The target is an Spx-subfamily RNA polymerase-binding regulatory protein of the arsenate reductase (ArsC) family, from Lactobacillaceae.

Target sequence (residues carry no prefix): MIRLYTQSSCHSSRVARQWLEAHGIEFKEKNFSVDSPTVQDLKRILSLTEHGVDDIISARSKDYPEIAPKLPEMPLNEALKLLCDHPKLLRRPIIISDSKIQVGFNEDDIRQFIPRPVRRLKFNALLSRLDGNTGDHIINKRMVE

Starting antibody Fv (heavy chain H: and light chain L:, each numbered sequentially): VH: QVQLQESGPGLVKPSETLSLTCTVSGFSVSDGNWHWVRQAPGKGLEWLGVINSRRITNYNTPFTSRLTISVDTSKNQFSLKLSSVTAADTAVYYCARIDSLDVDHWGQGTLVTVSS VL: EIVLTQSPDFQSVTPKEKVTITCRASQSVSMNLHWYQQKPDQSPKLLIKHASTLESGIPSRFSGSGSGTDFTLTINSLEAEDAATYYCQQMRIVPSTFGQGTKLEIK

Here is the predicted structure of the unmutated complex.
């Protein structure tokens, strides 16, 4: 099931929700402005990122100058608790499935969440054939953006 | 294993303040979202409010003027205070760790009776 | 504020039968709907989270379906121990709300 992580007063979060609803995609939502993020939430999100915490923090946040320099020097669990205490540092929205992630809203990338009951079982094999052994590479690189 | 246990006086006089504490073990109260729910005798469940790890509270609309939820991190507890109680506030009060995406943990509940 | 309306309020049921309980939300709650079982003098027990995900340790005879505004809890082969009151809860929008409850009794 799709997980939609949102924050209040966020246009991109609202657009993502409306897009999922309009396409009949089942999802569950957690609004970090109301339900504080947990360390388990962040671990689940980070497990789908290519570069970890850097993929999910916003350099435009007012908290970034104070907090971002401290994160590399902390044990992971402490860094995650600090991020939970400063949810405005997190990019928004965040959309995940069991295997896919999008950080922020992108109208083209969100299409990855459309169910495709297809012979797409060969998707990885097709990508590997086109790029040699870079098929999985291409998928991961696209999710980093 | 996460465990929650409610404690406080079982009897409160009308117009006084109902005060309950939830003791959390197996997990830090500094992480997560901590709820109070009540159930009047023979009635359904009523959500009262929540406090998050940043100590931001959200209360159910009928209770916004009477309800206070707070956290004591040194004792790993969170608390409920409901002022100006009446007989209508007689209920079993539950504390709970509830997250919109994760596993629920409920206390066993404590009956509070509002009576002269 | 989101109102959850359950149906029926009460049902007397025979063991081994299929039982269906519905919950209708006044506006969409996406998949942020949970089902609880409550036996007399006990705290609520989570059965189904996020409309359709069976909680660990809950018998497979329980299932949930639906999204948006219309949700269903199903007990495919009722056991005597399933006599209880069942509540739906939405967690999408503050304040969180519960349905009024559905009481199941065994004939």
């Amino acid at each position: 099931m799709i997980r939609l992580y949102t924050q209040s007063s966020c246009h991109s979060s609202r657009v993502a929700r409306q897009w999922l609803e309009a396409h009949g995609i089942e999802f569950k939502e957690k609004n970090f402005s109301v339900d504080s993020p947990t360390v388990q939430d962040l671990k689940r999100i980070l497990s789908l990122t290519e570069h970890g915490v850097d993929d999910i923090i916003s350099a435009r946040s007012k908290d970034y100058p104070e907090i971002a320099p401290k994160l590399p020097e902390m044990p992971l669990n402490e860094a995650l608790k600090l991020l939970c205490d400063h949810p405005k540092l997190l990019r928004r929205p965040i959309i995940i499935s069991d295997s896919k992630i999008q950080v922020g809203f992108n109208e083209d990338d969100i299409r990855q969440f459309i169910p495709r009951p297809v012979r797409r079982l060969k998707f990885n094999a097709l990508l590997s054939r086109l790029d040699g052994n870079t098929g999985d590479h291409i998928i991961n690189k696209r999710m980093v953006e | 294993q996460v465990q929650l246990q409610e404690s406080g006086p079982g009897l409160v006089k009308p117009s006084e303040t109902l005060s309950l504490t939830c003791t959390v073990s197996g997990f830090s109260v500094s992480d997560g979202n901590w709820h109070w729910v009540r159930q009047a005798p023979g009635k359904g469940l009523e959500w009262l409010g929540v406090i998050n790890s940043r100590r931001i509270t959200n209360y159910n609309t009928p209770f916004t003027s009477r309800l206070t939820i707070s956290v004591d991190t040194s004792k790993n507890q969170f608390s409920l205070k409901l002022s100006s109680v009446t007989a209508a506030d007689t209920a079993v009060y539950y504390c709970a760790r509830i997250d919109s995406l994760d596993v629920d943990h409920w206390g066993q509940g404590t009956l509070v009776t509002v009576s002269s | 504020e989101i109102v959850l309306t359950q149906s029926p309020d009460f049902q007397s049921v025979t063991p081994k039968e299929k039982v269906t309980i519905t919950c209708r939300a006044s506006q969409s709650v996406s998949m942020n709907l949970h089902w609880y079982q409550q036996k007399p003098d006990q705290s609520p027990k989570l059965l189904i989270k996020h409309a359709s995900t069976l909680e660990s340790g809950i018998p497979s005879r329980f299932s949930g379906s639906g999204s948006g505004t219309d949700f269903t809890l199903t007990i495919n082969s009722l056991e005597a121990e399933d006599a209880a009151t069942y509540y739906c809860q939405q967690m999408r929008i503050v304040p969180s709300t519960f349905g009024q409850g559905t009481k199941l009794e065994i004939k």

All structures and binding outcomes here are computational estimates, and none has been measured.

## Variant 1: L:Ser30

With leucine in place of L:Ser30, the modelled interface improves over the starting design. Serine in this CDR-L1 position rests against Phe27, while leucine also reaches Glu21, plausibly burying more surface. Elsewhere, H:Asn52 gains a hydrogen bond to Ser36, H:Arg54 gains one to the Phe32 backbone, and L:Ser67 meets Glu26. This variant becomes the reference, the design that further replacements build on and are compared with.

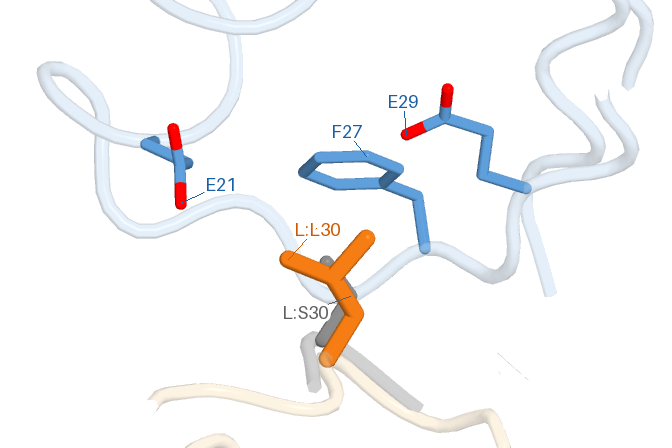
Leucine (orange) in place of L:Ser30 (gray), with target residues Glu21, Phe27 and Glu29 in blue. Only one of the repeated predictions is pictured each time, with dashes for its possible hydrogen bonds; the text goes by what most predictions agree on, which may be fewer bonds.

## Variant 2: H:Asp31 and L:Asn32

Valine in place of H:Asp31, together with glutamate in place of L:Asn32, is predicted to destabilize the complex severely. In the reference, the aspartate lies against Thr38 and hydrogen-bonds to the Val39 backbone, while the asparagine touches Lys28 and bonds to the Glu29 backbone. The variant cannot be placed reliably on the target. Losing either bond could be responsible.

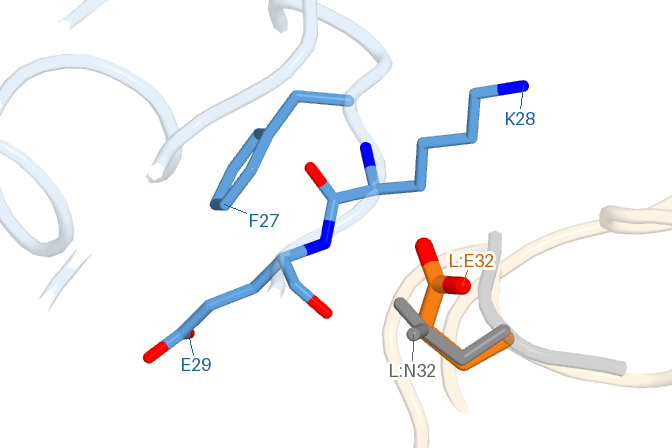
Glutamate in place of L:Asn32, overlaid on the reference pose near Phe27, Lys28 and Glu29.

## Variant 3: L:Asn32

The modelled interface deteriorates sharply with tyrosine in place of L:Asn32 alone. No dependable binding arrangement emerges. A bulky ring probably cannot fit where the small amide reaches the Glu29 backbone, and the reference keeps its asparagine.

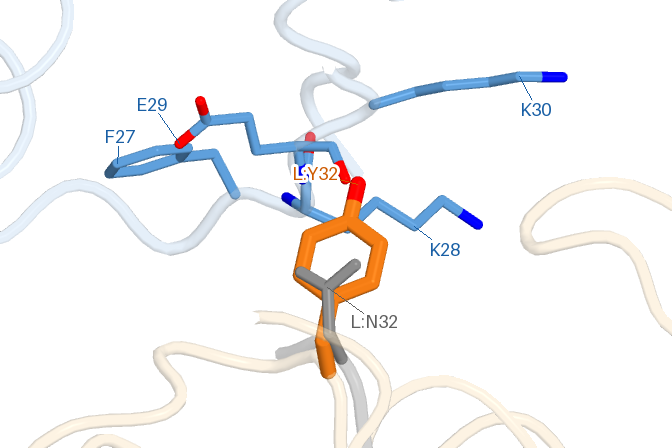
Tyrosine in place of L:Asn32, overlaid on the reference pose near Lys28, Glu29 and Lys30.

## Variant 4: H:Ser100

Lysine in place of H:Ser100 is predicted to destabilize the complex greatly. This CDR-H3 serine hydrogen-bonds to Asp35. Lysine might seem a natural partner for that acid, but it is much longer and would bring positive charge near Lys30. That explanation is tentative, since the variant's position on the target is uncertain.

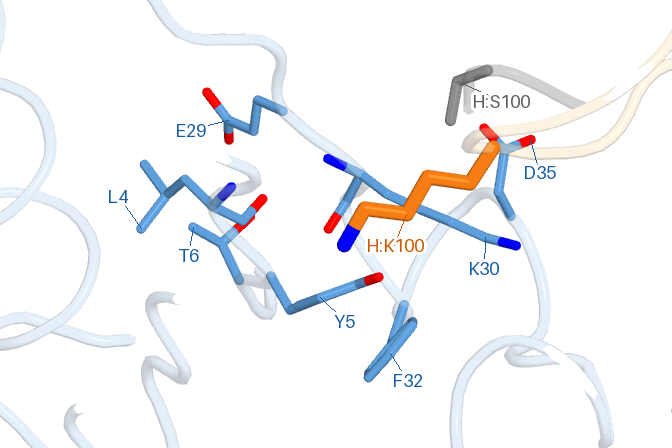
Lysine in place of H:Ser100, overlaid on the reference pose near Tyr5, Lys30 and Asp35.

## Variant 5: L:Ser96

Leucine in place of L:Ser96 improves the modelled interface and joins the reference. Neither residue at this CDR-L3 position makes a lasting contact with the target, and H:Arg54 loses its bond to the Phe32 backbone, so the contacts do not explain the gain. Better packing within the antibody is one possibility.

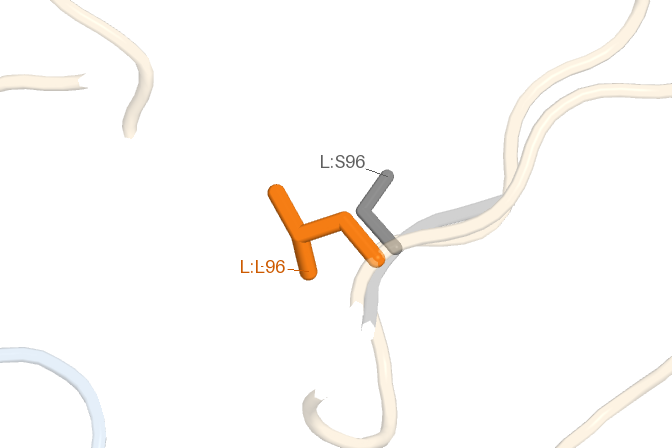
Leucine in place of L:Ser96, with no target residue near enough to show.

## Variant 6: H:Ser100 and H:Asp102

With threonine in place of H:Ser100 and tyrosine in place of H:Asp102, the modelled interface deteriorates badly. The new contacts cannot be trusted, but the old ones suggest causes. Threonine's extra methyl may disturb the bond to Asp35, and tyrosine cannot reproduce the aspartate's salt bridges to Arg3 and Arg44. Neither replacement is kept.

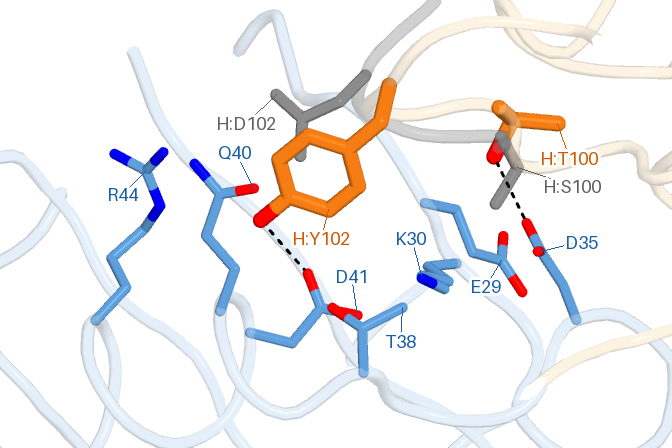
Threonine in place of H:Ser100 and tyrosine in place of H:Asp102, with Lys30, Asp35, Asp41 and Arg44.

## Variant 7: H:Asn33

A large destabilization is predicted for tyrosine in place of H:Asn33. The CDR-H1 asparagine nestles against Asp35 and Ser36 and hydrogen-bonds to the Ser36 backbone. With tyrosine, the antibody finds no convincing fit, perhaps because this target loop sits too close to admit a ring.

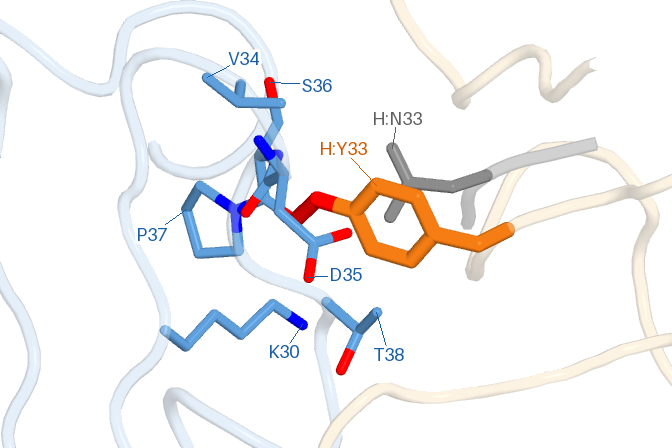
Tyrosine in place of H:Asn33, with Lys30 and the target stretch from Val34 to Thr38.

## Variant 8: H:Ser53 and H:Ser100

Arginine in place of H:Ser53, combined with histidine in place of H:Ser100, makes the modelled interface deteriorate steeply. In the reference, H:Ser53 only grazes Ser36 and Asp85, while H:Ser100 bonds to Asp35. Both replacements add bulk, so crowding is plausible, but the variant's placement is unresolved and neither can be blamed alone.

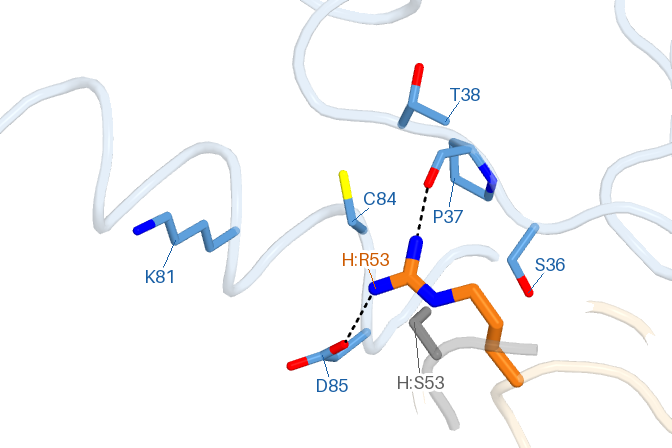
Arginine in place of H:Ser53, with Ser36, Lys81 and Asp85.

## Variant 9: H:Arg54 and L:Arg92

Tyrosines in place of both H:Arg54 and L:Arg92 are predicted to stabilize the complex, and both enter the reference. In CDR-H2, H:Arg54 leans on Asp85 and Pro87, whereas its replacement keeps only Asp85. In CDR-L3, L:Arg92 sits near the likewise positive Arg17, whereas the neutral tyrosine just brushes Val34. Relief of that repulsion may explain the gain, though the two effects cannot be separated.

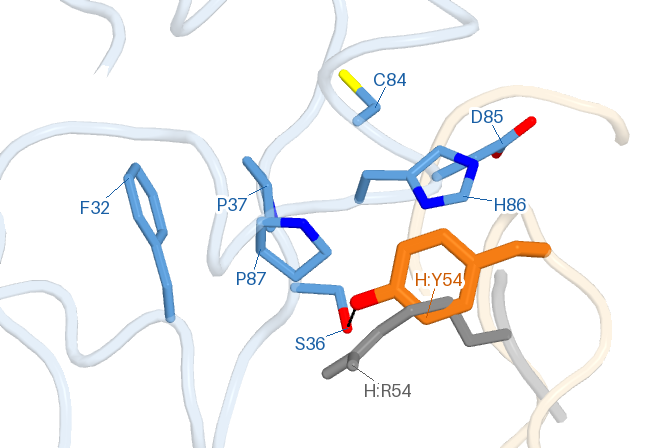
Tyrosine in place of H:Arg54, with Phe32, Asp85 and Pro87.

## Variant 10: H:Asp99 and H:Asp102

Valine in place of H:Asp99 and glutamate in place of H:Asp102 are together predicted to destabilize the complex strongly. H:Asp99 forms a salt bridge with Lys30, despite lying near the acidic Asp35 and Asp41. H:Asp102 by now only skims Gln40. The variant has no reliable geometry; losing the salt bridge is a likely cost, but the longer glutamate may also matter.

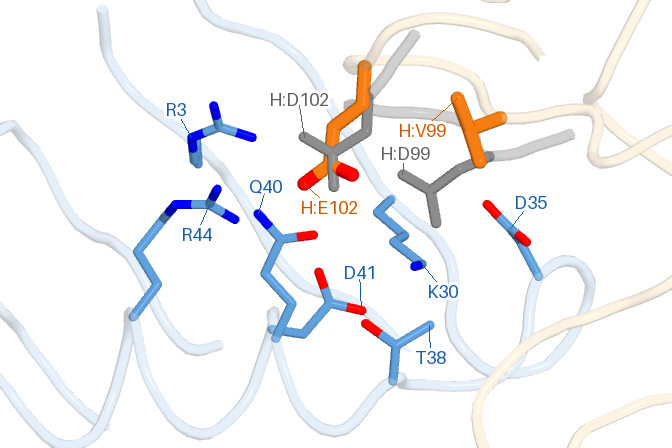
Valine in place of H:Asp99 and glutamate in place of H:Asp102, overlaid on the reference pose near Lys30, Asp35, Gln40 and Asp41.

## Variant 11: L:Met91

Phenylalanine in place of L:Met91 leaves the modelled interface essentially unchanged. Methionine contacts Asp35, and the ring reaches Val34 as well. There seems to be room for an aromatic group but little reward, so methionine stays.

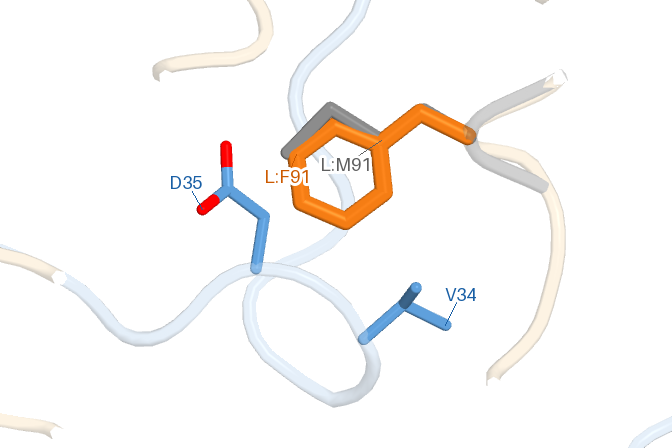
Phenylalanine in place of L:Met91 beside Val34 and Asp35, with the reference overlaid on the new pose.

## Variant 12: H:Asp31 and L:Glu55

The modelled interface deteriorates greatly with histidine in place of H:Asp31 and glutamine in place of L:Glu55. Histidine loses the aspartate's bond to the Val39 backbone and makes only glancing contact with Thr38 and Gln40. Neither light-chain residue steadily engages the target, which points toward the histidine as the cause without proving it.

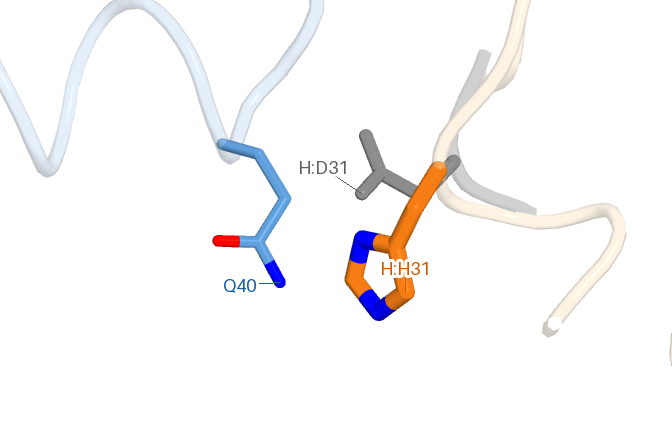
Histidine in place of H:Asp31 near Gln40, with the reference overlaid on the new pose.

## Variant 13: H:Asp102

Proline in place of H:Asp102 brings a severe predicted destabilization. The aspartate's faint contact with Gln40 hardly explains why the antibody no longer settles into a credible position. Proline restricts the backbone and lacks an amide hydrogen, so it may distort CDR-H3.

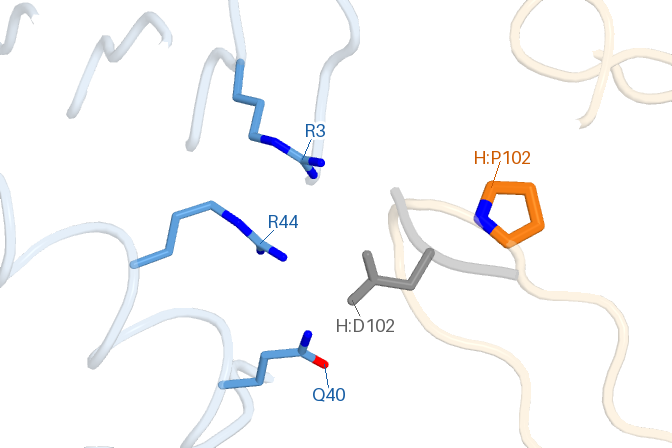
Proline in place of H:Asp102, overlaid on the reference pose near Arg3, Gln40 and Arg44.

## Variant 14: L:Leu30

With serine in place of L:Leu30, the modelled interface improves, and this variant becomes the reference. Leucine at this stage lies against Arg17, while serine hydrogen-bonds to Glu21. This reverses the preference in variant 1, where serine lacks that bond. The intervening replacements may have changed what suits the position, especially the removal of L:Arg92, which pairs with Glu21 in the starting design.

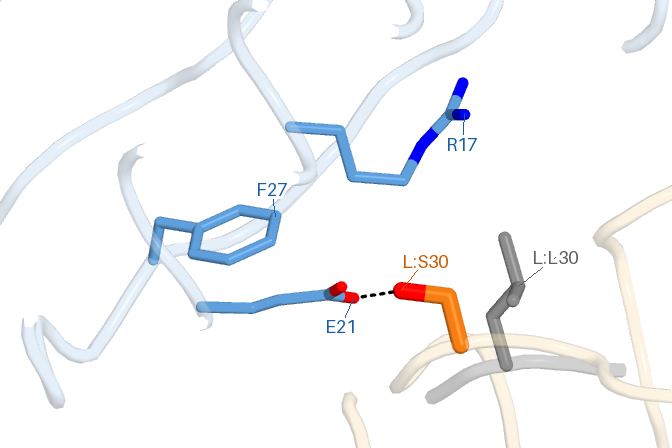
Serine in place of L:Leu30, with Arg17, Glu21 and Phe27.

## What the predictions favor

Variant 14 ranks best overall, with a modelled interface far better than the starting one. It differs from the start by H:Tyr54, L:Tyr92 and L:Leu96.

Its sequence: VH: QVQLQESGPGLVKPSETLSLTCTVSGFSVSDGNWHWVRQAPGKGLEWLGVINSYRITNYNTPFTSRLTISVDTSKNQFSLKLSSVTAADTAVYYCARIDSLDVDHWGQGTLVTVSS VL: EIVLTQSPDFQSVTPKEKVTITCRASQSVSMNLHWYQQKPDQSPKLLIKHASTLESGIPSRFSGSGSGTDFTLTINSLEAEDAATYYCQQMYIVPLTFGQGTKLEIK

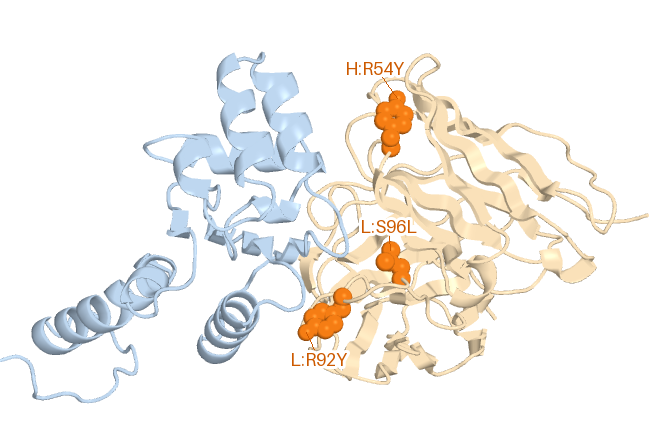
The whole final complex, with the target pale blue, the antibody pale orange and side chains that differ from the start as orange spheres.

The predictions favor compact polar side chains facing the target from Lys30 to Val39. H:Asp31 and H:Asn33 bond to the backbones of Val39 and Ser36, H:Asn33 and H:Ser100 to Asp35, and H:Asn52 to Ser36, while H:Asp99 pairs with Lys30. Beyond this stretch, the small hydroxyl-bearing H:Ser53 and L:Ser30 bond to Asp85 and Glu21.

Nonpolar and aromatic groups supply the surrounding contacts. H:Leu101 lies across the strand residues Arg3, Tyr5, Lys28 and Lys30, L:Met31 meets Phe27, and L:Val94 meets Val34. L:His50 touches Lys28 and bonds to the Glu29 backbone. Beside Arg17, neutral L:Tyr92 appears preferable to a positive charge, although it is only tested alongside H:Tyr54.

The models argue against tyrosine at H:Asn33 or L:Asn32, lysine at H:Ser100 and proline at H:Asp102. Paired replacements also suggest caution about enlarging H:Ser100 at all, or giving up H:Asp31 or H:Asp99. Extra bulk is better placed at L:Met91, where a ring is tolerated, or at L:Leu96, which is favored over serine without steadily touching the target.